Student: I have a nanobody design against a STAS/SEC14 domain-containing protein from Flavobacteriaceae. What is this target, and where does the binder sit? These are the sequences I'm starting from.
Target: MLTPSIHTTYLKEVLLDFGKIHIYNNFMLAEINEEIVLDMEKCAQIVNISEIYFRHKNFAYITLRRNSYSVDPIIYLEVSHIKNLKAFAIVSSKETDYYNIKIEKHFLQKPLEIFQTVPEAIAWVETIL
Starting design: QVQLVESGGGLVQAGGSLTLSCVASGRTFKYYDMGWFRQAPGKEREFVAAISWSNGSTNYADSVKGRFTISRDDAKNTVYLQMNSLKPEETAVYYCAAIFGMLLDRLRDYPSYWGQGTQVTVSS

Modelled complex:
């Protein structure tokens, strides 16, 4: 495998009532707050952010799961329709997240993988973008 | 599963009016951009109108501006197309379409959901 020339450029932080999104040149890095239910309304806000910053290019979504939160499963069906979302990465050290990713892969129709660290997730999404 | 079902099509004389409705089922469409497309016999499907969920912004094909009006009623999970001053060349199957989120430009190019269509026939 060729190691791509990776230039990770940080652009800004977007604060939401339920978390924060770090915008990079070709991916979003999300941290969702403790005990949030990530429902349709919240997901629509994240999708809007992606349209502002990635309207004309491919991007990846990376979620750093330091906090415990739940995701409405309908979200996986809807984000699968976003044509320029090319990869979905989970960063977690929690064993339950590693167990549950097999289930998440059945619902999300995008490449989905889980990693111990953010640099590992970034390296992987760069191979897809 | 999400379904979009159009109604309100039919036969109308040139210069007349029709209102199309599109009812969504399977979930609330409150957070979806919605739109209308049409396909005349032997032609490619073309964009007609769209309406955003977040601020009610609308967008129309140039050929229908001032004559057609798109609106939505989220409590009824329904989007409407009011068509006035209809012309014979607007005879087509009209399709409802949707995309999740604030993706109005993408709706024009790549809707995620389609209805099965309703026939509109405008006679001379």
């Amino acid at each position: 495998m060729l190691t791509p020339s990776i230039h990770t450029t940080y652009l800004k932080e977007v604060l939401l009532d339920f978390g924060k999104i770090h915008i990079y040149n070709n991916f979003m890095l999300a941290e969702i707050n403790e005990e949030i239910v990530l429902d349709m309304e919240k997901c629509a806000q994240i999708v809007n952010i992606s349209e502002i910053y990635f309207r004309h290019k491919n991007f990846a979504y990376i979620t750093l799961r330091r906090n415990s939160y739940s995701v409405d499963p309908i979200i996986y069906l809807e984000v699968s329709h976003i044509k320029n979302l090319k990869a979905f990465a989970i960063v977690s050290s929690k064993e339950t997240d590693y167990y549950n990713i097999k289930i998440e892969k059945h619902f999300l129709q995008k490449p989905l993988e889980i990693f111990q660290t953010v640099p590992e997730a970034i390296a992987w999404v760069e191979t897809i973008l | 599963q999400v379904q979009l079902v159009e109604s309100g099509g039919g036969l109308v004389q040139a210069g007349g009016s029709l209102t199309l409705s599109c009812v969504a089922s399977g979930r609330t469409f409150k957070y979806y951009d919605m739109g209308w497309f049409r396909q005349a016999p032997g032609k490619e499907r073309e964009f007609v109108a769209a309406i955003s969920w977040s601020n009610g912004s609308t967008n129309y094909a140039d050929s229908v501006k001032g004559r057609f009006t798109i609106s939505r009623d989220d409590a009824k999970n329904t989007v409407y197309l009011q068509m006035n001053s209809l012309k014979p060349e607007e005879t087509a199957v009209y399709y409802c379409a949707a995309i999740f989120g604030m993706l109005l430009d993408r709706l024009r190019d790549y809707p995620s959901y389609w209805g099965q269509g309703t026939q509109v026939t405008v006679s001379s």

Tutor: STAS domains are small folds that mix helices and sheet, and this chain may be one domain of a longer protein. The modelled site centers on two helices. One offers a greasy patch, M40, C43, A44 and V47, with the acidic E51 further along. The other brings I74, the acidic E78 and H81. Nearby loops add R55, I82, K83 and N84. Everything here, structures and outcomes alike, is computed from model-generated interfaces, not measured. Residue numbers simply run along each chain.

Student: The first round is R27->I/F100->Y/D105->E. What did the old residues do?

Tutor: In CDR1, R27 lies on the target's I74 and forms a salt bridge with E78. In CDR3, F100 fills the patch of M40, C43, A44 and V47 and also meets E78, while D105 pairs with R55 but sits near the like-charged E51. Together the changes are predicted to be strongly deleterious, so the starting design remains the current lead. The model places none of the new side chains reliably. One likely factor is that Y100 brings a polar hydroxyl to a mostly greasy patch.

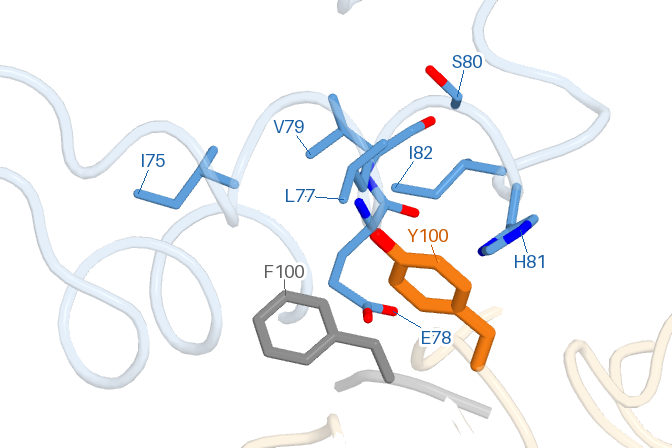
F100->Y laid onto the earlier design's pose, with target residues I75, L77, E78, V79, S80, H81 and I82; the old side chain is gray, the new one orange and the target blue. Each close-up shows one of several predicted models, with close polar atoms joined by dashes; the text goes by what most predictions agree on, which may be fewer bonds.

Student: Now F100->I/R106->K, both in CDR3. F100 has the contacts you just gave, and R106 forms a salt bridge with E51 and a hydrogen bond with N84.

Tutor: This pair is predicted to be deleterious, and the lead stays put. Neither new residue settles into a trustworthy position. K106 keeps the positive charge, so the loss of the aromatic ring at 100 may matter more, though the two changes aren't separated.

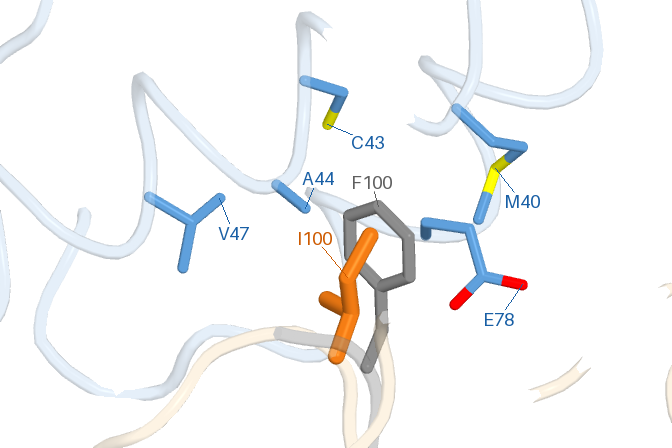
F100->I, with target residues M40, C43, A44, V47 and E78.

Student: Next is R108->K/Y110->N/S112->Y. What was there before?

Tutor: All three are in CDR3. R108 has no steady partner on the target, Y110 rests on K83, and S112 rests on H81. The combination is predicted to be beneficial and becomes the current lead. N110 still meets K83, and Y112 adds a hydrogen bond to its packing against H81. M102 and R106 now lean on E51, while M102 gives up N48 and L103 gives up V47. D105 is no longer close to E51, and easing that clash of like charges may help.

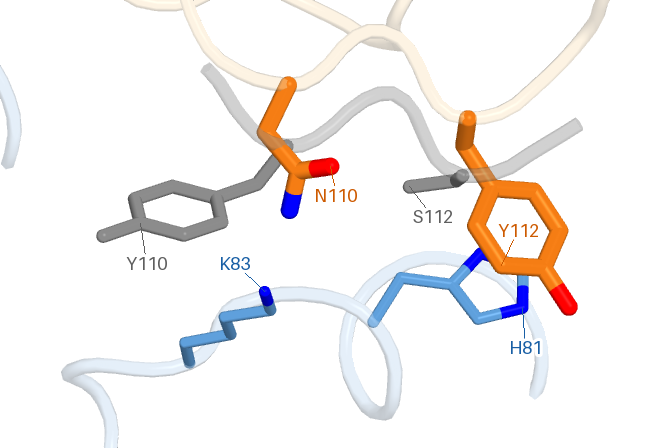
Y110->N and S112->Y, with target residues H81 and K83.

Student: On that lead, take Y31->V/F100->Y/D105->T. Y31, in CDR1, packs against M40 and E41; F100 covers its greasy patch; D105 holds R55 by a salt bridge.

Tutor: The trio scores far below the current lead in the predictions and is dropped. No dependable contacts can be read for the new residues. T105 has no charge, so it cannot keep the salt bridge with R55, which is a plausible part of the loss.

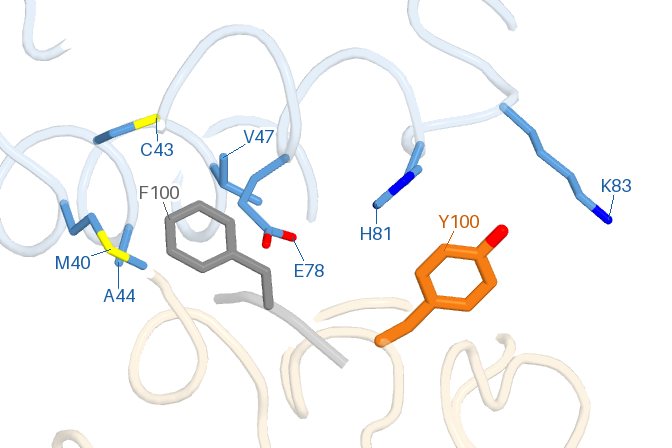
F100->Y laid onto the earlier design's pose, with target residues M40, C43, A44, V47, E78, H81 and K83.

Student: What about Y32->L/G101->R/N110->S?

Tutor: Y32, in CDR1, packs on M40 and E78 and hydrogen-bonds to E78. G101 only grazes A44, V47 and N48, and N110 lies against K83. The set is predicted to be severely damaging, and the lead is unchanged. The model can't settle the new side chains. Leucine cannot make the hydrogen bond that Y32 gives E78, which probably contributes.

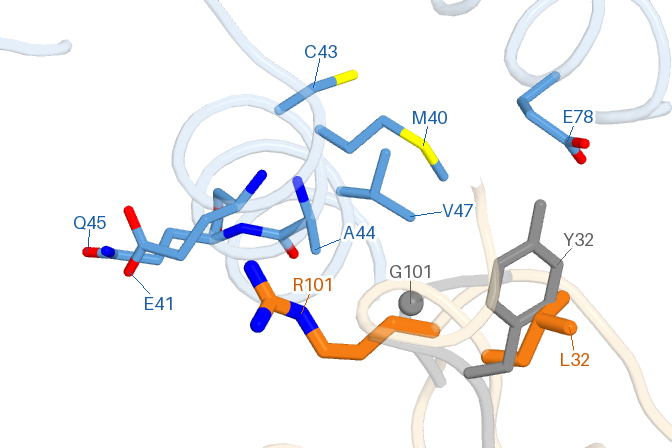
G101->R and Y32->L laid onto the earlier design's pose, with target residues M40, E41, C43, A44, Q45, V47 and E78.

Student: Then R27->Q/Y31->H, both in CDR1. The arginine pairs with E78 and packs on I74; the tyrosine covers M40 and E41.

Tutor: That change is predicted to be deleterious, so it isn't carried forward. Neither replacement has a position worth trusting. Glutamine is neutral, so the salt bridge with E78 cannot survive, a likely cost whose share can't be told apart from that of H31.

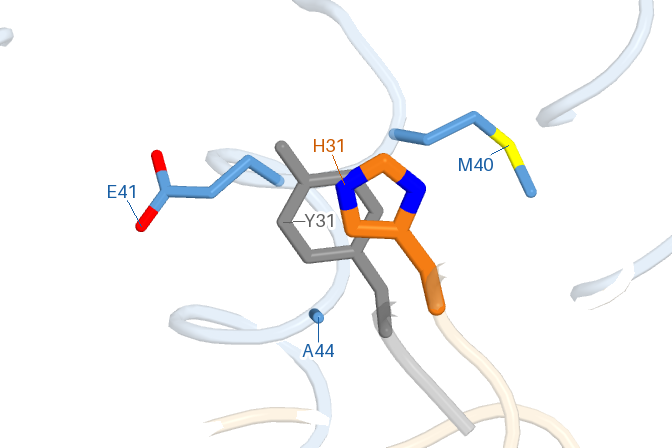
Y31->H, with target residues M40, E41 and A44.

Student: R106->A/Y112->S is next. In the lead, R106 packs on E51, forms a salt bridge with it, and hydrogen-bonds to the backbone of R55. Y112 packs on and hydrogen-bonds to H81.

Tutor: Here the prediction is neutral: about level with the current lead, which is kept. A106 scarcely reaches E51, and S112 still packs on H81 without the hydrogen bond. Perhaps the salt bridge at 106 is worth little in this setting.

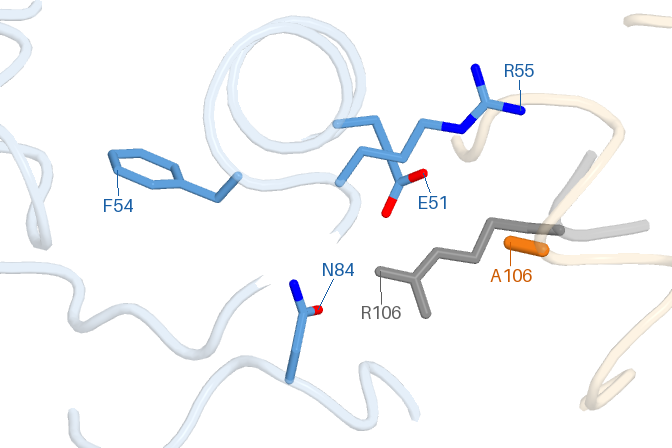
R106->A, with target residues E51, F54, R55 and N84.

Student: How about Y31->R/Y113->S? Y31 packs on M40 and E41, and Y113, late in CDR3, hydrogen-bonds to E78.

Tutor: Strongly damaging, by the predictions, and the lead holds. The model gives no reliable placement for either new residue. Serine is much shorter than tyrosine and probably cannot reach E78 in the same way.

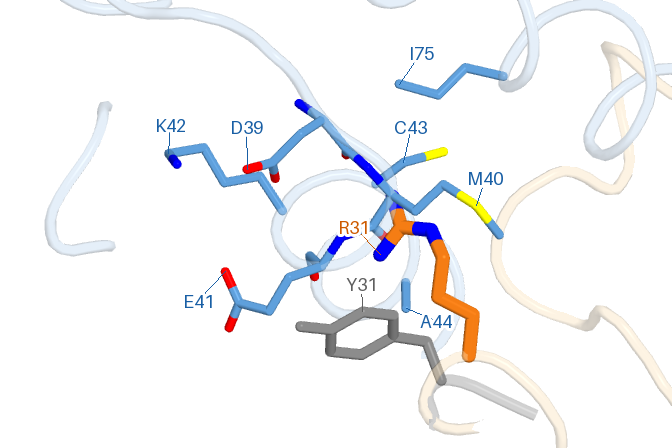
Y31->R laid onto the earlier design's pose, with target residues D39, M40, E41, K42, C43, A44 and I75.

Student: Now Y31->F/D33->S, again in CDR1. D33 has no steady contact with the target.

Tutor: The pair is predicted to be advantageous and becomes the current lead. F31 keeps M40 and E41 and adds A44, while S33 still touches nothing steadily. M102 regains N48, but R106 loses its hydrogen bond to the backbone of R55 and Y112 loses the one to H81. A ring without a hydroxyl likely suits M40 and A44 better, though the share due to D33->S is unknown.

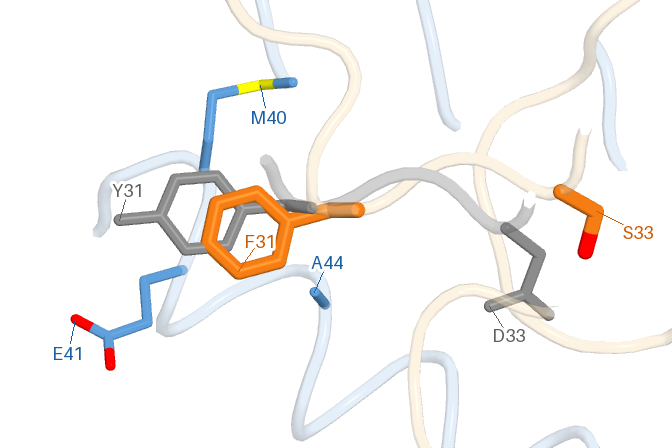
Y31->F and D33->S, with target residues M40, E41 and A44.

Student: From this lead, L103->I/R106->F/Y112->F. L103 packs on E51 and R55, R106 has its salt bridge with E51 and packs on I82, and Y112 packs on H81.

Tutor: It scores far below the lead, so nothing is adopted. I103 keeps E51 but loses R55, F106 just brushes N84, and F112 still covers H81. Since a small uncharged residue at 106 was tolerated earlier, the bulk of F106 may be more of a problem than its missing charge.

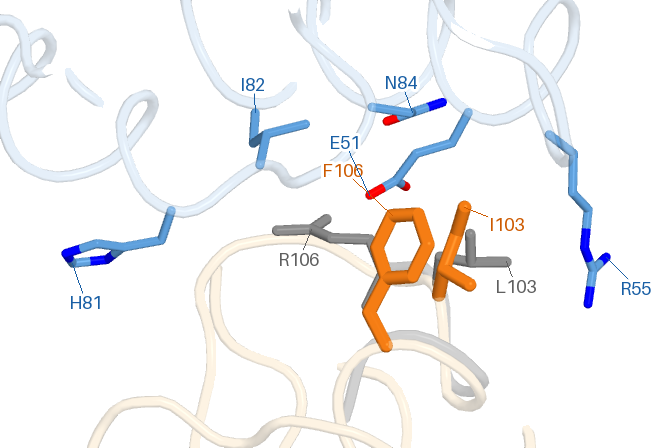
R106->F and L103->I, with target residues E51, R55, H81, I82 and N84.

Student: F100->Y/G101->K/L103->Y, all in CDR3. F100 fills the greasy patch, G101 skims V47 and E51, and L103 packs on E51 and R55.

Tutor: The prediction is strongly deleterious, and the lead remains. None of the three new side chains can be located with confidence. Lysine is far larger than glycine, so crowding at 101 is one possible cause among three.

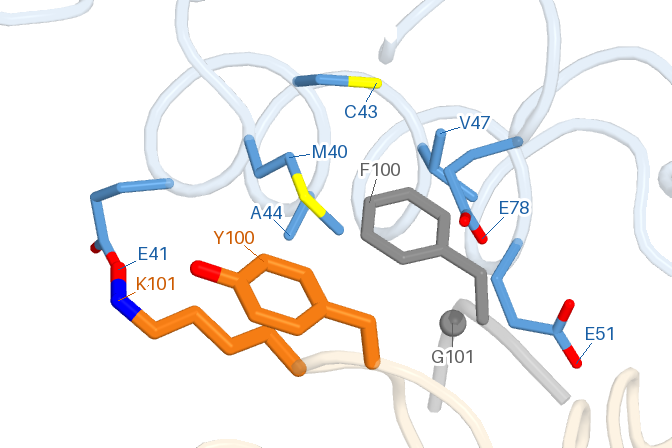
F100->Y and G101->K, with target residues M40, E41, C43, A44, V47, E51 and E78.

Student: And Y32->L/L103->M? Y32 serves M40 and E78; L103 serves E51 and R55.

Tutor: Predicted to be highly damaging; the lead is retained. The new contacts are too uncertain to describe. As before, leucine at 32 gives up the hydrogen bond to E78, but M103 may share the blame.

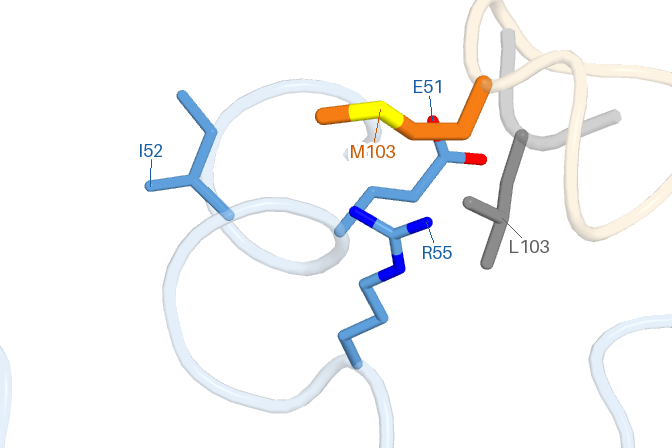
L103->M, with target residues E51, I52 and R55.

Student: Next, F31->Y/R106->L/Y113->K. F31 packs on M40, E41 and A44, R106 holds E51 and touches I82, and Y113 packs on and hydrogen-bonds to E78.

Tutor: This one falls far below the lead in the predictions and goes no further. The model doesn't resolve the new side chains. Lysine has charge to offer E78 but no aromatic ring, which may be what position 113 misses.

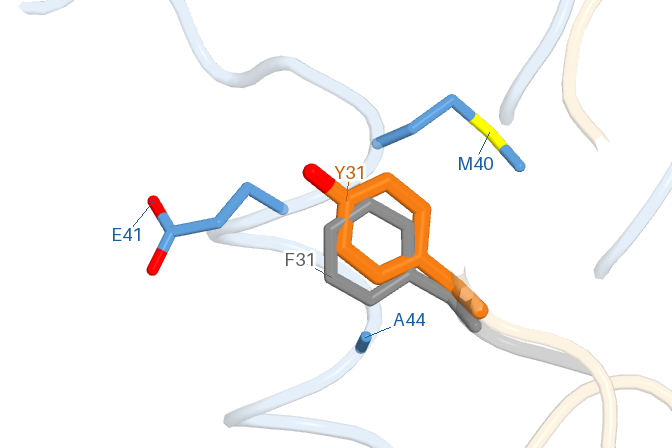
F31->Y, with target residues M40, E41 and A44.

Student: R106->Y/Y112->L keeps to CDR3, where R106 pairs with E51 and packs on I82, and Y112 packs on H81.

Tutor: Strongly deleterious, as predicted, so the lead stands. Y106 trades its old partners for a hydrogen bond to N84, L112 still packs on H81, and Y113 loses its packing on E78. A bulky uncharged residue at 106 again seems a poor fit.

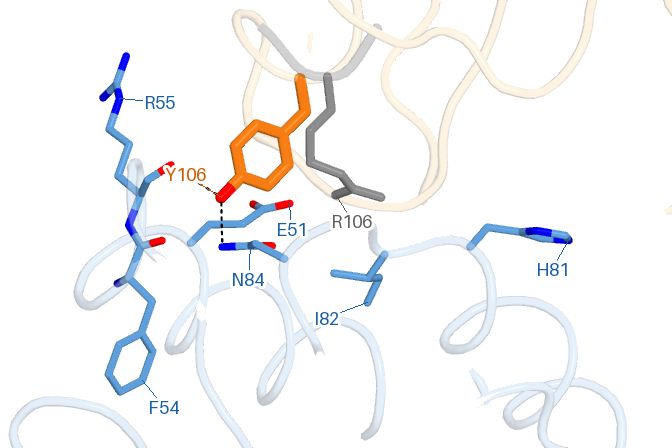
R106->Y, with target residues E51, F54, R55, H81, I82 and N84.

Student: What does K108->R/Y112->S do? K108 has no steady contact, and Y112 packs on H81.

Tutor: It is predicted to be deleterious and is set aside. R108 also finds no steady partner, and S112 still packs on H81. The contacts don't explain the drop.

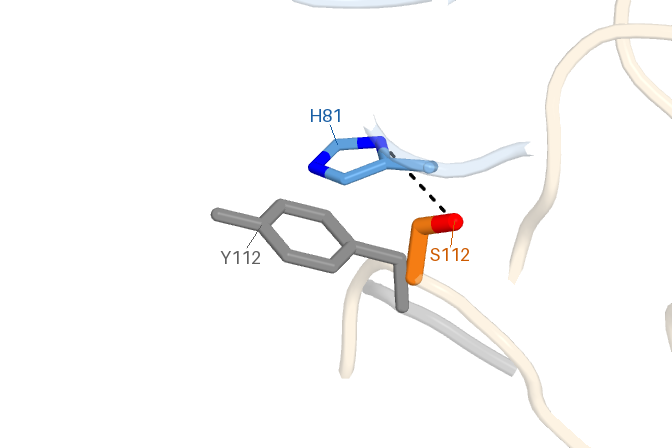
Y112->S, with target residue H81.

Student: Then R106->G/Y112->S, starting from the same E51, I82 and H81 contacts.

Tutor: This is predicted to be beneficial and becomes the current lead. G106 forms a hydrogen bond to E51 through its own backbone, and S112 stays on H81. M102 gains V47 and loses N48, while L103 no longer packs on E51. With no side chain in the way, the backbone at 106 can probably come closer to E51.

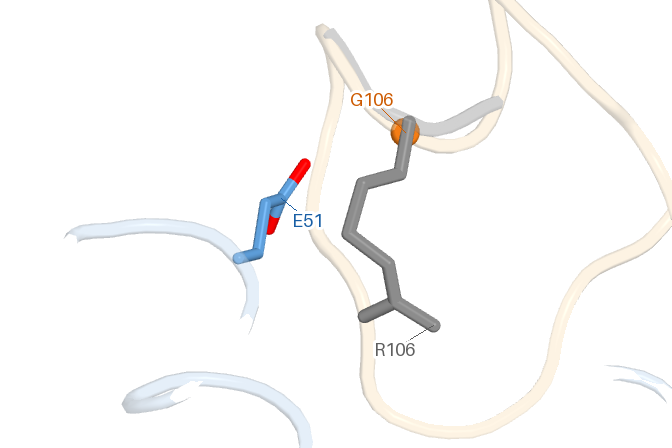
R106->G, the old binder laid onto the new pose, with target residue E51.

Student: On this lead, L103->F/S112->A/Y113->F. L103 packs on N48 and has a backbone hydrogen bond to E51, S112 packs on H81, and Y113 packs on and hydrogen-bonds to both E78 and H81.

Tutor: Predicted to be severely damaging, so the lead is kept. F103 retains the backbone bond but packs on E51 instead of N48, and A112 still meets H81. F113 packs only on H81, Y32 loses M40, and M102 swaps V47 and E51 for N48. Without its hydroxyl, residue 113 cannot make those side-chain hydrogen bonds, a likely cost.

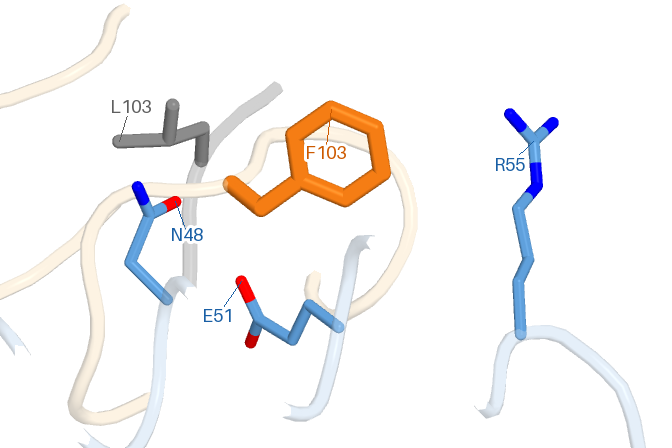
L103->F, with target residues N48, E51 and R55.

Student: And F31->A/Y113->L? F31 packs on M40 and E41, with Y113 as you just described.

Tutor: Strongly damaging in the predictions, and the lead is unchanged. Neither new side chain has a reliable position. Alanine is probably too small to cover M40, and leucine cannot hydrogen-bond to E78 or H81.

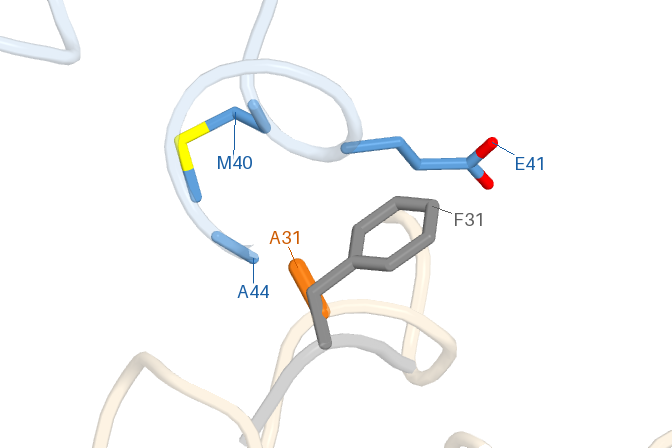
F31->A, with target residues M40, E41 and A44.

Student: So which design comes out on top?

Tutor: The one from the R106->G/Y112->S round. It is predicted to be far better than the start, with moderate confidence in its modelled interface.
Final design: QVQLVESGGGLVQAGGSLTLSCVASGRTFKFYSMGWFRQAPGKEREFVAAISWSNGSTNYADSVKGRFTISRDDAKNTVYLQMNSLKPEETAVYYCAAIFGMLLDGLKDNPSYWGQGTQVTVSS

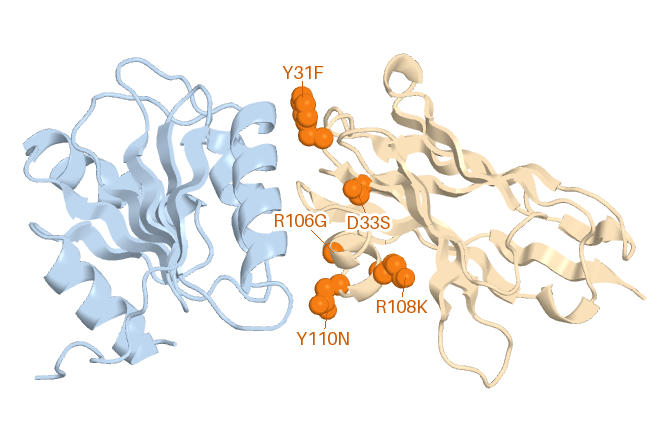
The whole final complex, target pale blue and binder pale orange, with the side chains that differ from the start as orange spheres.

Student: What does this target want from a binder?

Tutor: The predictions favor an aromatic, greasy core: F100 over M40, C43, A44 and V47, with F31 beside it on M40. Tyrosine or isoleucine at 100 always came in losing company, as did valine, histidine, arginine and alanine at 31. Around E78, they favor R27 for its charge and tyrosines at 32 and 113 for packing plus hydrogen bonds; every replacement tried at these three lost, though never alone.

Near E51 and R55, keep D105 for its salt bridge and L103 as it is, since every round that altered either one lost. At 106, small is safest: glycine came with a gain and alanine was neutral, while phenylalanine, leucine and tyrosine came with large losses. Leave G101 small too, though its larger replacements were never tested alone. Position 112 is more forgiving: both serine and tyrosine appear in leads, and both pack on H81.

Above all, avoid polar groups in the greasy patch, lost partners for E78, and bulk at 106. Most changes came in groups, so these are leanings from predictions, and whether any of these designs really binds is unknown.